Reshaping a nanobody against a bacterial DUF507 protein

Our target was a bacterial DUF507 domain-containing protein, or possibly one domain of it: MRLTKEQVEKITRTILDKLKDKELIEFKASEAKVHERMVEVFLTDLRAEDTLDREVEEILKGHSGEIDSQRLDYRKMFNIVKGKLARERGIII

The binder began as this 115-residue nanobody: QVQLVESGGGLVQAGGSLRLSCAASGFTSDPIEEAWYRQAPGKEREWVAAIIVSDGSTKYADSVKGRFTISRDNAKNTVYLQMNSLKPEDTAVYYCYVFDLRQYWGQGTQVTVSA

Co-folded model of the target and the binder:
Amino acid sequence: MRLTKEQVEKITRTILDKLKDKELIEFKASEAKVHERMVEVFLTDLRAEDTLDREVEEILKGHSGEIDSQRLDYRKMFNIVKGKLARERGIII
Amino acid sequence: QVQLVESGGGLVQAGGSLRLSCAASGFTSDPIEEAWYRQAPGKEREWVAAIIVSDGSTKYADSVKGRFTISRDNAKNTVYLQMNSLKPEDTAVYYCYVFDLRQYWGQGTQVTVSA
């Protein structure tokens, strides 16, 4: 399930407001700029995982004949390939 | 660079046994899946057996279930195919296959089962 930019903005706003209320954060730039940066980082991470998922699908598509003939669980193979590819690229998932 | 070296093929009488080995080198970490394929003269290459390296789960083609066993020695990075109760229909070139994001194939080893 994919989050929209608007959903990300609301999630990050909620996180930031809770950190403020608990006095766990000190701003070195304007709060609006900090929130904008939080949104950018969050979206970048989501896009990296979406890109990873598409790459895993392409890899398995090229291997799909062997998967079907071996009767292996596609979801199991997807998770194994995704984990390995993420580690090689330094993507946290 | 990745290399797959098969061994253990040969001539055997029907009802006999052979053990194929495939030694893998050049991988920086454990591969995802290892398998055996075979190709008889005039036929398309067919899958025989596979093993998932991470959990050891195995699967077999219906034609070899109960007679063939795939296994792996993790310390040696070597996969085996134990072939029992061999039949003339098992005569083929057997290929080692490794999947690790890409597909890797060995050069093959001949197994001939005489009546």
């Amino acid at each position: 399930m994919r989050l929209t930019k608007e959903q990300v903005e609301k999630i990050t706003r909620t996180i930031l407001d809770k950190l403020k209320d608990k006095e766990l954060i000190e701003f070195k730039a304007s709060e609006a700029k900090v929130h904008e940066r939080m949104v950018e980082v969050f979206l970048t991470d989501l896009r990296a995982e979406d890109t990873l998922d598409r790459e895993v699908e392409e890899i398995l598509k090229g291997h799909s004949g062997e998967i079907d003939s071996q009767r292996l669980d596609y979801r199991k193979m997807f998770n194994i390939v995704k984990g390995k590819l993420a580690r090689e690229r330094g993507i946290i998932i | 660079q990745v290399q797959l070296v098969e061994s253990g093929g040969g001539l055997v009488q029907a009802g006999g046994s052979l053990r194929l080995s495939c030694a893998a080198s050049g991988f920086t970490s454990d591969p995802i899946e290892e398998a055996w394929y075979r190709q008889a003269p005039g036929k398309e290459r067919e899958w025989v057996a596979a093993i998932i390296v991470s959990d050891g789960s195995t699967k077999y083609a219906d034609s070899v279930k109960g007679r063939f066993t795939i296994s792996r020695d993790n310390a040696k990075n070597t996969v085996y195919l134990q072939m029992n109760s061999l039949k003339p229909e098992d005569t083929a070139v057997y290929y080692c296959y490794v999947f690790d994001l890409r597909q890797y194939w060995g050069q093959g080893t001949q197994v001939t089962v005489s009546a």

The site ran from the target's I59 to E88, mostly along helices, with R71 and L72 in a loop. It offered nonpolar side chains such as M77, I80 and V81, polar ones such as H63 and Q70, and the positive charges of K76 and K84. Numbering is sequential along each chain and follows no antibody scheme.

Every structure and binding effect here was a computed guess, never a measurement. Each mutant was built on and compared with the best design so far, which I'll call the template.

Let's begin with I52S/D55A, in CDR2. The binder's I52 grazed the target's K76, M77 and I80, while D55 formed a salt bridge with K76. This form was predicted to perform worse than the template. Neither new residue held a contact, and the binder shifted, suggesting that an anchor had gone.

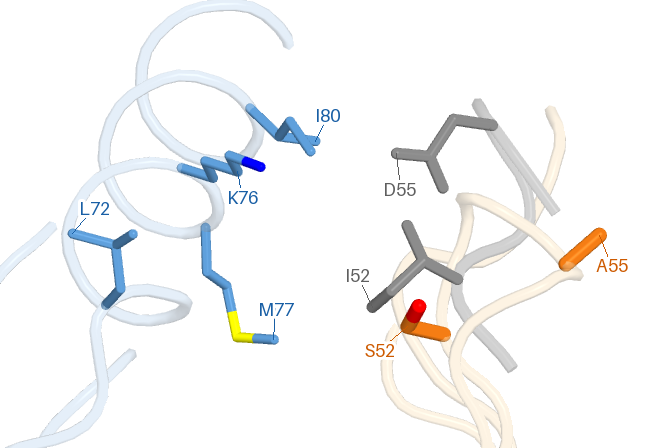
I52S/D55A is shown with old side chains in gray, new ones in orange, and the target's L72, K76, M77 and I80 in blue. These views use one predicted model apiece and draw its polar contacts as dashes; a bond that most other predictions lack is treated as absent in the text.

In A35M/S54G, the alanine had no steady contact and the serine brushed the target's I80. From what the model said, the pair likely had little effect on binding. M35 settled against the target's E66 and Q70, but the binder's F99 left the target's M77, perhaps an even trade.

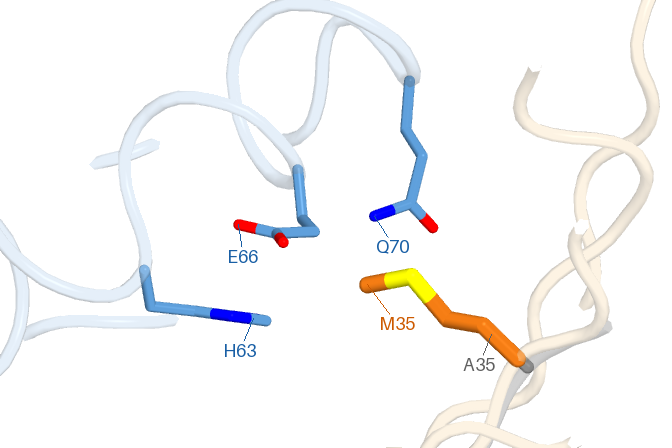
A35M is shown beside the target's H63, E66 and Q70.

I52M/L101A replaced the loosely engaged I52 and a CDR3 leucine that skimmed the target's I59, V81, L85 and E88. Interaction was predicted to be disfavoured. M52 reached the target's L72 and M77, but the binder's S57 lost its hydrogen bond to the target's K76. The added packing apparently did not compensate.

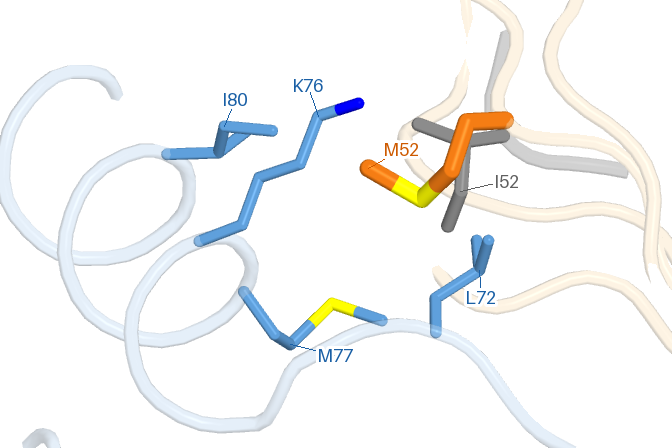
I52M is shown with the target's L72, K76, M77 and I80.

F99Y added a hydroxyl to a CDR3 ring nestled among the target's I59, H63, M77 and V81. Computed affinity was lower than the template's. Of those partners, tyrosine kept only H63 and M77, so this largely nonpolar patch probably accommodated a polar tip poorly.

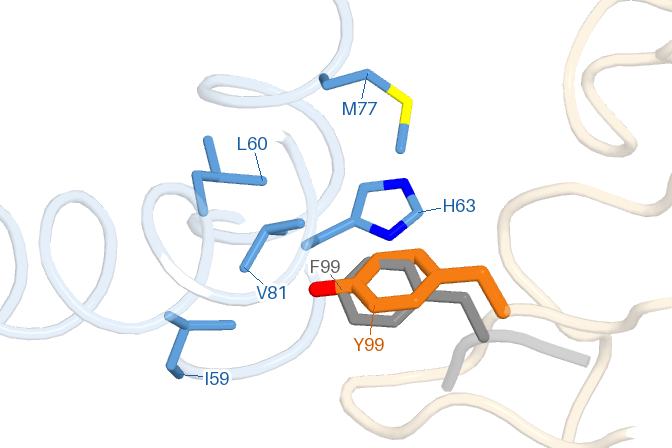
F99Y is shown among the target's I59, L60, H63, M77 and V81.

Now consider D30Y/I52D/K59N. Alongside I52, it changed D30, whose backbone hydrogen-bonded to the target's K84, and K59, which lay against the target's R71 and L72 and bonded to the R71 backbone. In silico, the swaps lowered affinity. Y30 kept the backbone bond and D52 paired with the target's K76, but N59 hardly reached R71, and the binder's S57 lost K76. The weakened loop contact may have outweighed the new salt bridge.

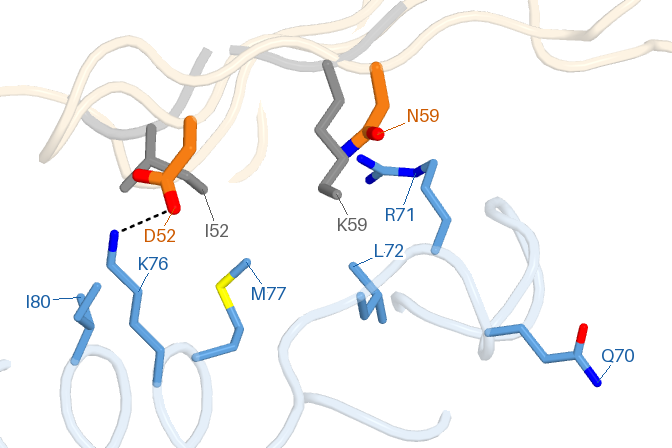
K59N and I52D are shown with the target's Q70, R71, L72 and K76.

Q103A removed a CDR3 glutamine that hydrogen-bonded to the backbone of the target's G62. This form was predicted to outperform the template, and took its place. Alanine made no steady contact, but the binder's Y37 gained a hydrogen bond to the target's S69, while Y97 and L101 packed against the target's E66 and L85, respectively. Trimming the side chain may have let its neighbours settle.

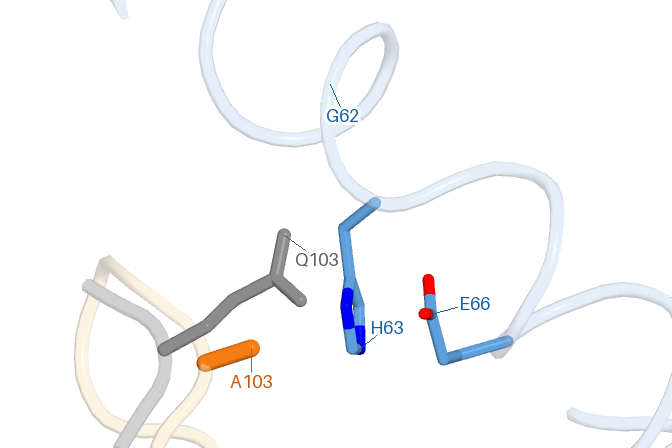
Q103A is shown near the target's G62, H63 and E66.

A50T enlarged a CDR2 residue that just reached the target's Q70. According to the model, it likely diminished binding. T50 and the binder's E33, Y37 and W47 all engaged the target's R71, while hydrogen bonds to the target's S69 and Q70 disappeared, apparently a poor exchange.

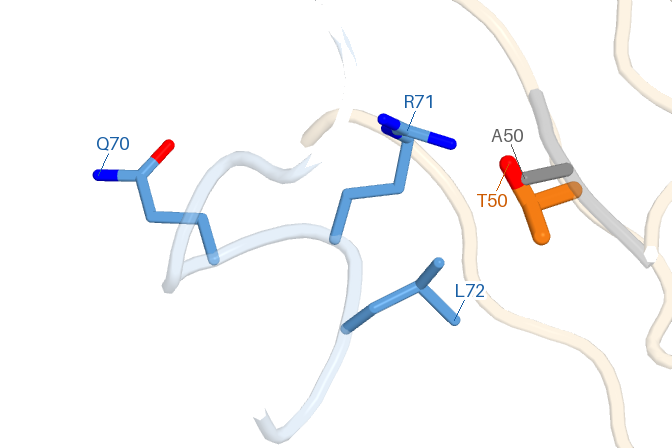
A50T is shown with the target's Q70, R71 and L72.

In S29V/D55S/Y97I, the serine had hydrogen-bonded to the target's K84, the aspartate had paired with its K76, and the tyrosine had bonded to its H63 and rested on H63 and E66. Interaction was predicted to be strongly disfavoured. No reliable binding arrangement emerged, perhaps because several polar anchors went at once, and no single swap could be blamed.

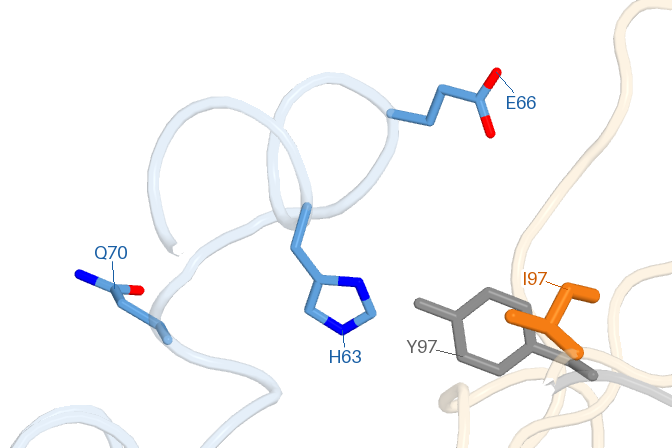
Y97I is shown beside the target's H63, E66 and Q70.

Then came E33T/A50T/L101A. In the template, E33 of CDR1 hydrogen-bonded to the target's Q70 and leaned on its L72, A50 grazed that same Q70, and L101 lay against the target's L85. Predicted affinity was higher, and this became the template. T33 packed against the target's M77, T50 hydrogen-bonded to Q70, and A101 made only glancing contacts. Since A50T alone had fared worse, removing the glutamate may have freed Q70 for T50.

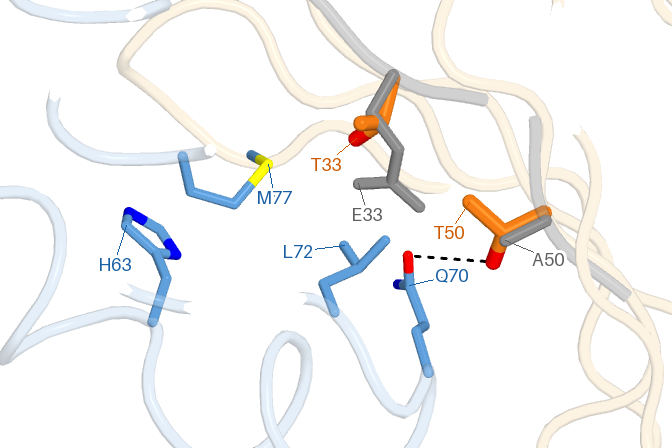
E33T and A50T are shown with the target's H63, Q70, L72 and M77.

S29A deleted the CDR1 hydroxyl that bonded to the target's K84. In silico, affinity hardly moved, and the template stayed. Alanine held no contact, so that bond seemed dispensable.

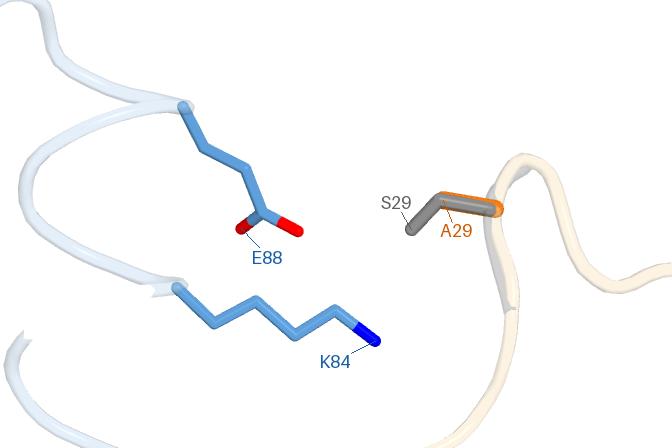
S29A is shown near the target's K84 and E88.

S29G/D55I/D100S removed the same hydroxyl, along with the aspartates that formed salt bridges with the target's K76 and K84. This form performed worse than the template in the prediction. G29 held no contact, I55 and S100 merely brushed the lysines, and packing against the target's M77 and I80 thinned. Lost charge pairing was a plausible cause.

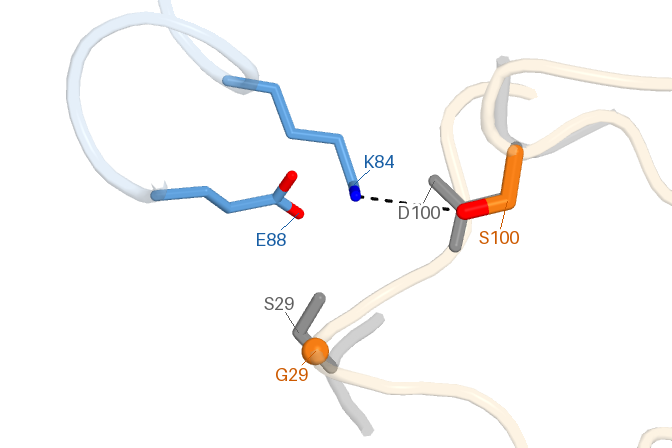
D100S and S29G are shown with the target's K84 and E88.

S57V/A103I changed residues that skimmed the target's K76 and H63, respectively. The model suggested no real effect on binding, and neither swap was kept. V57 stayed peripheral, and I103 packed against the target's H63 and E66, but lost contacts with its S69 and R71 may have cancelled the gain.

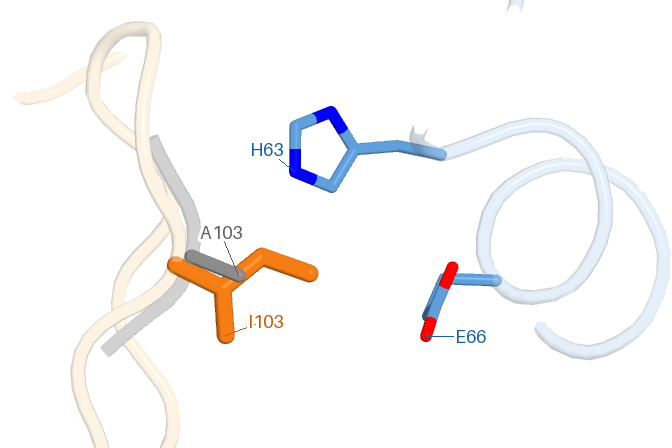
A103I is shown beside the target's H63 and E66.

In D30G/Y97H/F99I, the aspartate's backbone had bonded to the target's K84, the tyrosine had rested on its E66, and the phenylalanine had spanned its I59, L60, H63, M77 and V81. Modelled interaction was heavily disfavoured. G30 and H97 preserved their predecessors' contacts, whereas I99 retained only H63. That pointed to the missing phenyl ring, although the swap was not tested alone.

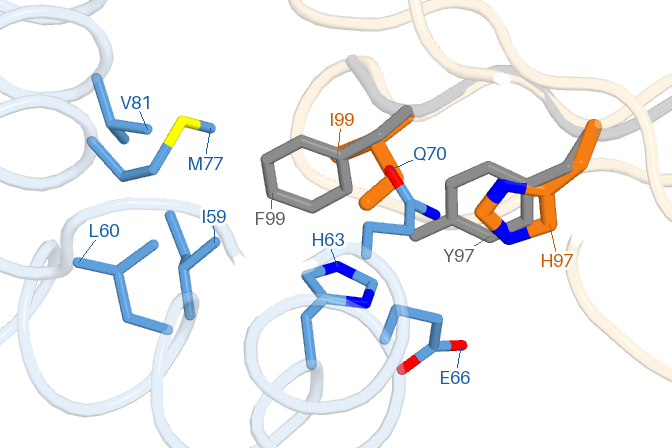
F99I and Y97H are shown among the target's I59, L60, H63, E66, M77 and V81.

S54W/D100I replaced the serine grazing the target's I80 and the aspartate paired with its K84. Computed affinity fell far below the template's. W54 lay against I80, while I100 scarcely met K84. A greasy residue probably suited that lysine poorly, though the bulky tryptophan could also have contributed.

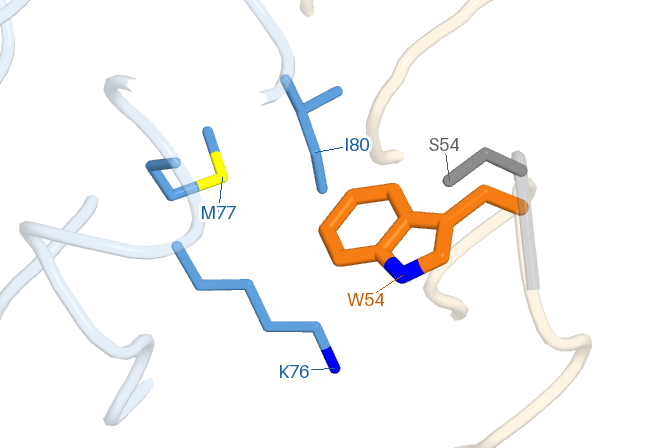
S54W is shown with the target's K76, M77 and I80.

P31I/K59N changed a CDR1 proline that brushed the target's K84 and the lysine lying along its R71 and L72. In silico, the pair raised affinity, giving a new template. N59 hydrogen-bonded to the backbone of the target's Q70 and R71, I31 held no contact, and the binder's D100 traded its salt bridge for a backbone bond to K84. The short amide may now have fitted the target's loop, or losing proline may have relaxed CDR1.

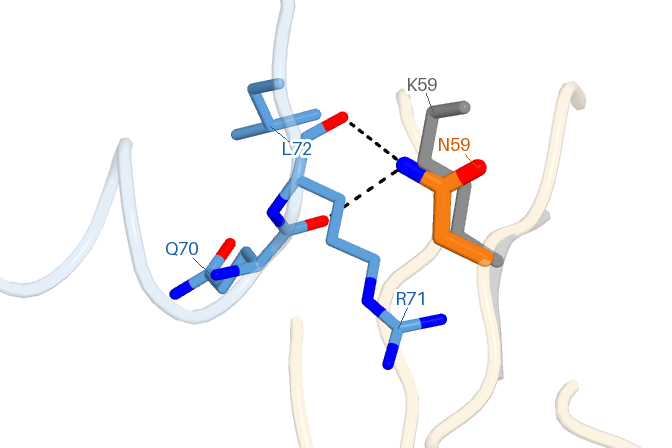
K59N is shown beside the target's Q70, R71 and L72.

In S29D/A35M, the serine had bonded to the target's K84 and the alanine had skimmed its Q70. This form was predicted to perform far worse than the template. D29 gained a salt bridge to K84 but sat near the target's E88, inviting repulsion. M35 pressed on Q70, and the binder's Y37 and W47 lost the target's S69, so crowding was another possible cause.

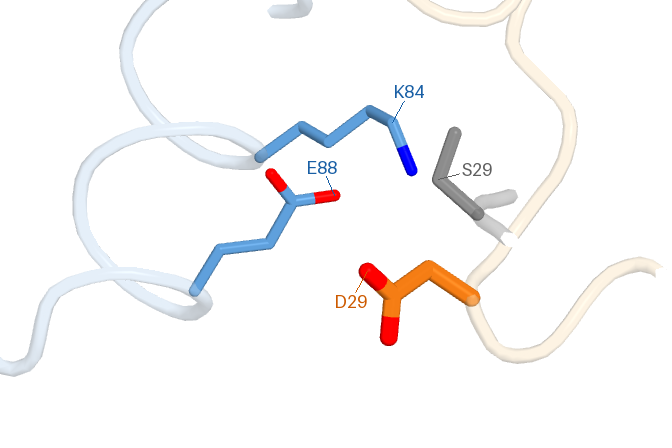
S29D is shown with the target's K84 and E88.

D30H/N59D replaced an aspartate at the edge of the target's K84 and E88, and the asparagine bonded to its backbone. By the model's account, binding was likely unchanged, and the template stayed. H30 remained marginal and D59 lost the backbone bonds; the contacts did not clearly explain why this cost so little.

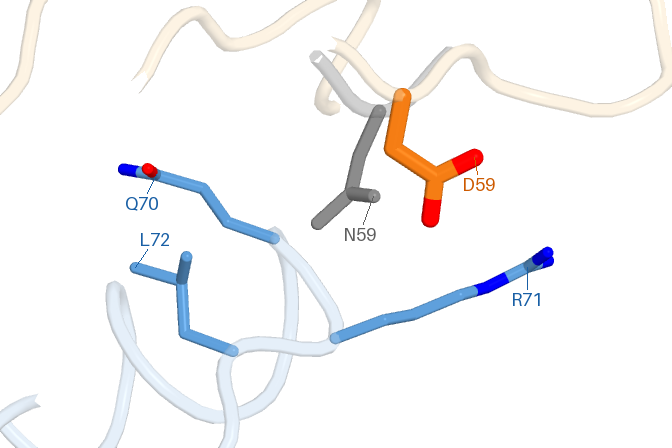
N59D is shown near the target's Q70, R71 and L72.

A101V enlarged a side chain resting on the target's I59. Interaction was predicted to be essentially unaffected, so alanine stayed. Valine kept that contact and added a backbone hydrogen bond to the target's H63, suggesting some tolerance here.

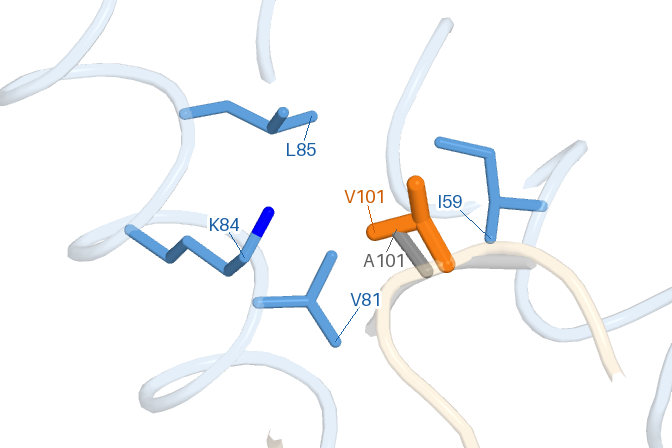
A101V is shown with the target's I59, V81, K84 and L85.

T33E restored the original glutamate where threonine lay against the target's M77. Predicted affinity was far lower than the template's. E33 bonded to the target's H63, paired with its R71 and touched its L72, but the binder's Y37 lost its bonds to the target's S69 and Q70. As with A50T alone, pairing with R71 seemed to disrupt a more valuable network.

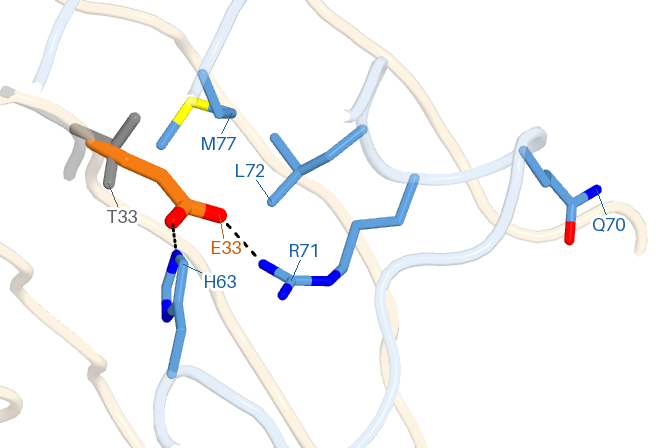
T33E is shown among the target's H63, Q70, R71, L72 and M77.

The best design overall carried P31I/E33T/A50T/K59N/L101A/Q103A. Its interface was confidently modelled, and it was predicted to bind far better than the start: QVQLVESGGGLVQAGGSLRLSCAASGFTSDIITEAWYRQAPGKEREWVATIIVSDGSTNYADSVKGRFTISRDNAKNTVYLQMNSLKPEDTAVYYCYVFDARAYWGQGTQVTVSA

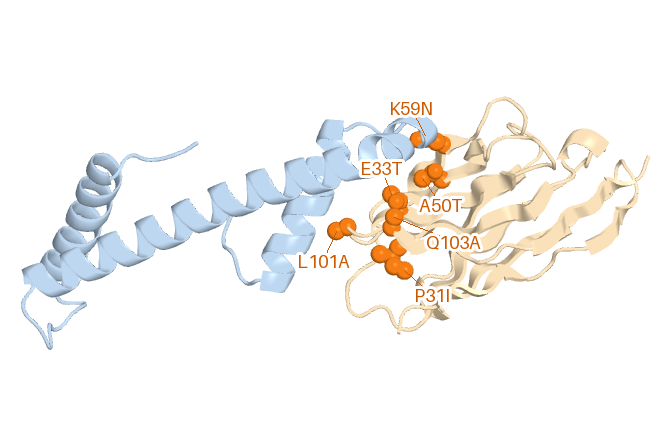
The final complex is shown with the target in pale blue, the binder in pale orange and the changed side chains as orange spheres.

So what did this target want? The predictions favoured phenylalanine at binder position 99, against the target's H63 and M77, and threonines together at 33 and 50, meeting its M77 and Q70. They favoured keeping the framework's Y37 and W47 seated around the target's S69 and Q70. Aspartates at binder positions 55 and 100, facing the target's lysines, also looked valuable, though neither was changed alone. Alanine beat glutamine at 103, a small nonpolar residue sufficed at 101, and isoleucine at 31 with asparagine at 59 helped as a pair.

The predictions argued against tyrosine at 99 and against glutamate at 33 alongside the binder's T50. Less directly, they discouraged losing the ring at 99 or placing an acid near the target's E88. Above all, they favoured preserving the interface as a whole, since a new salt bridge repeatedly failed to help when neighbouring contacts were lost.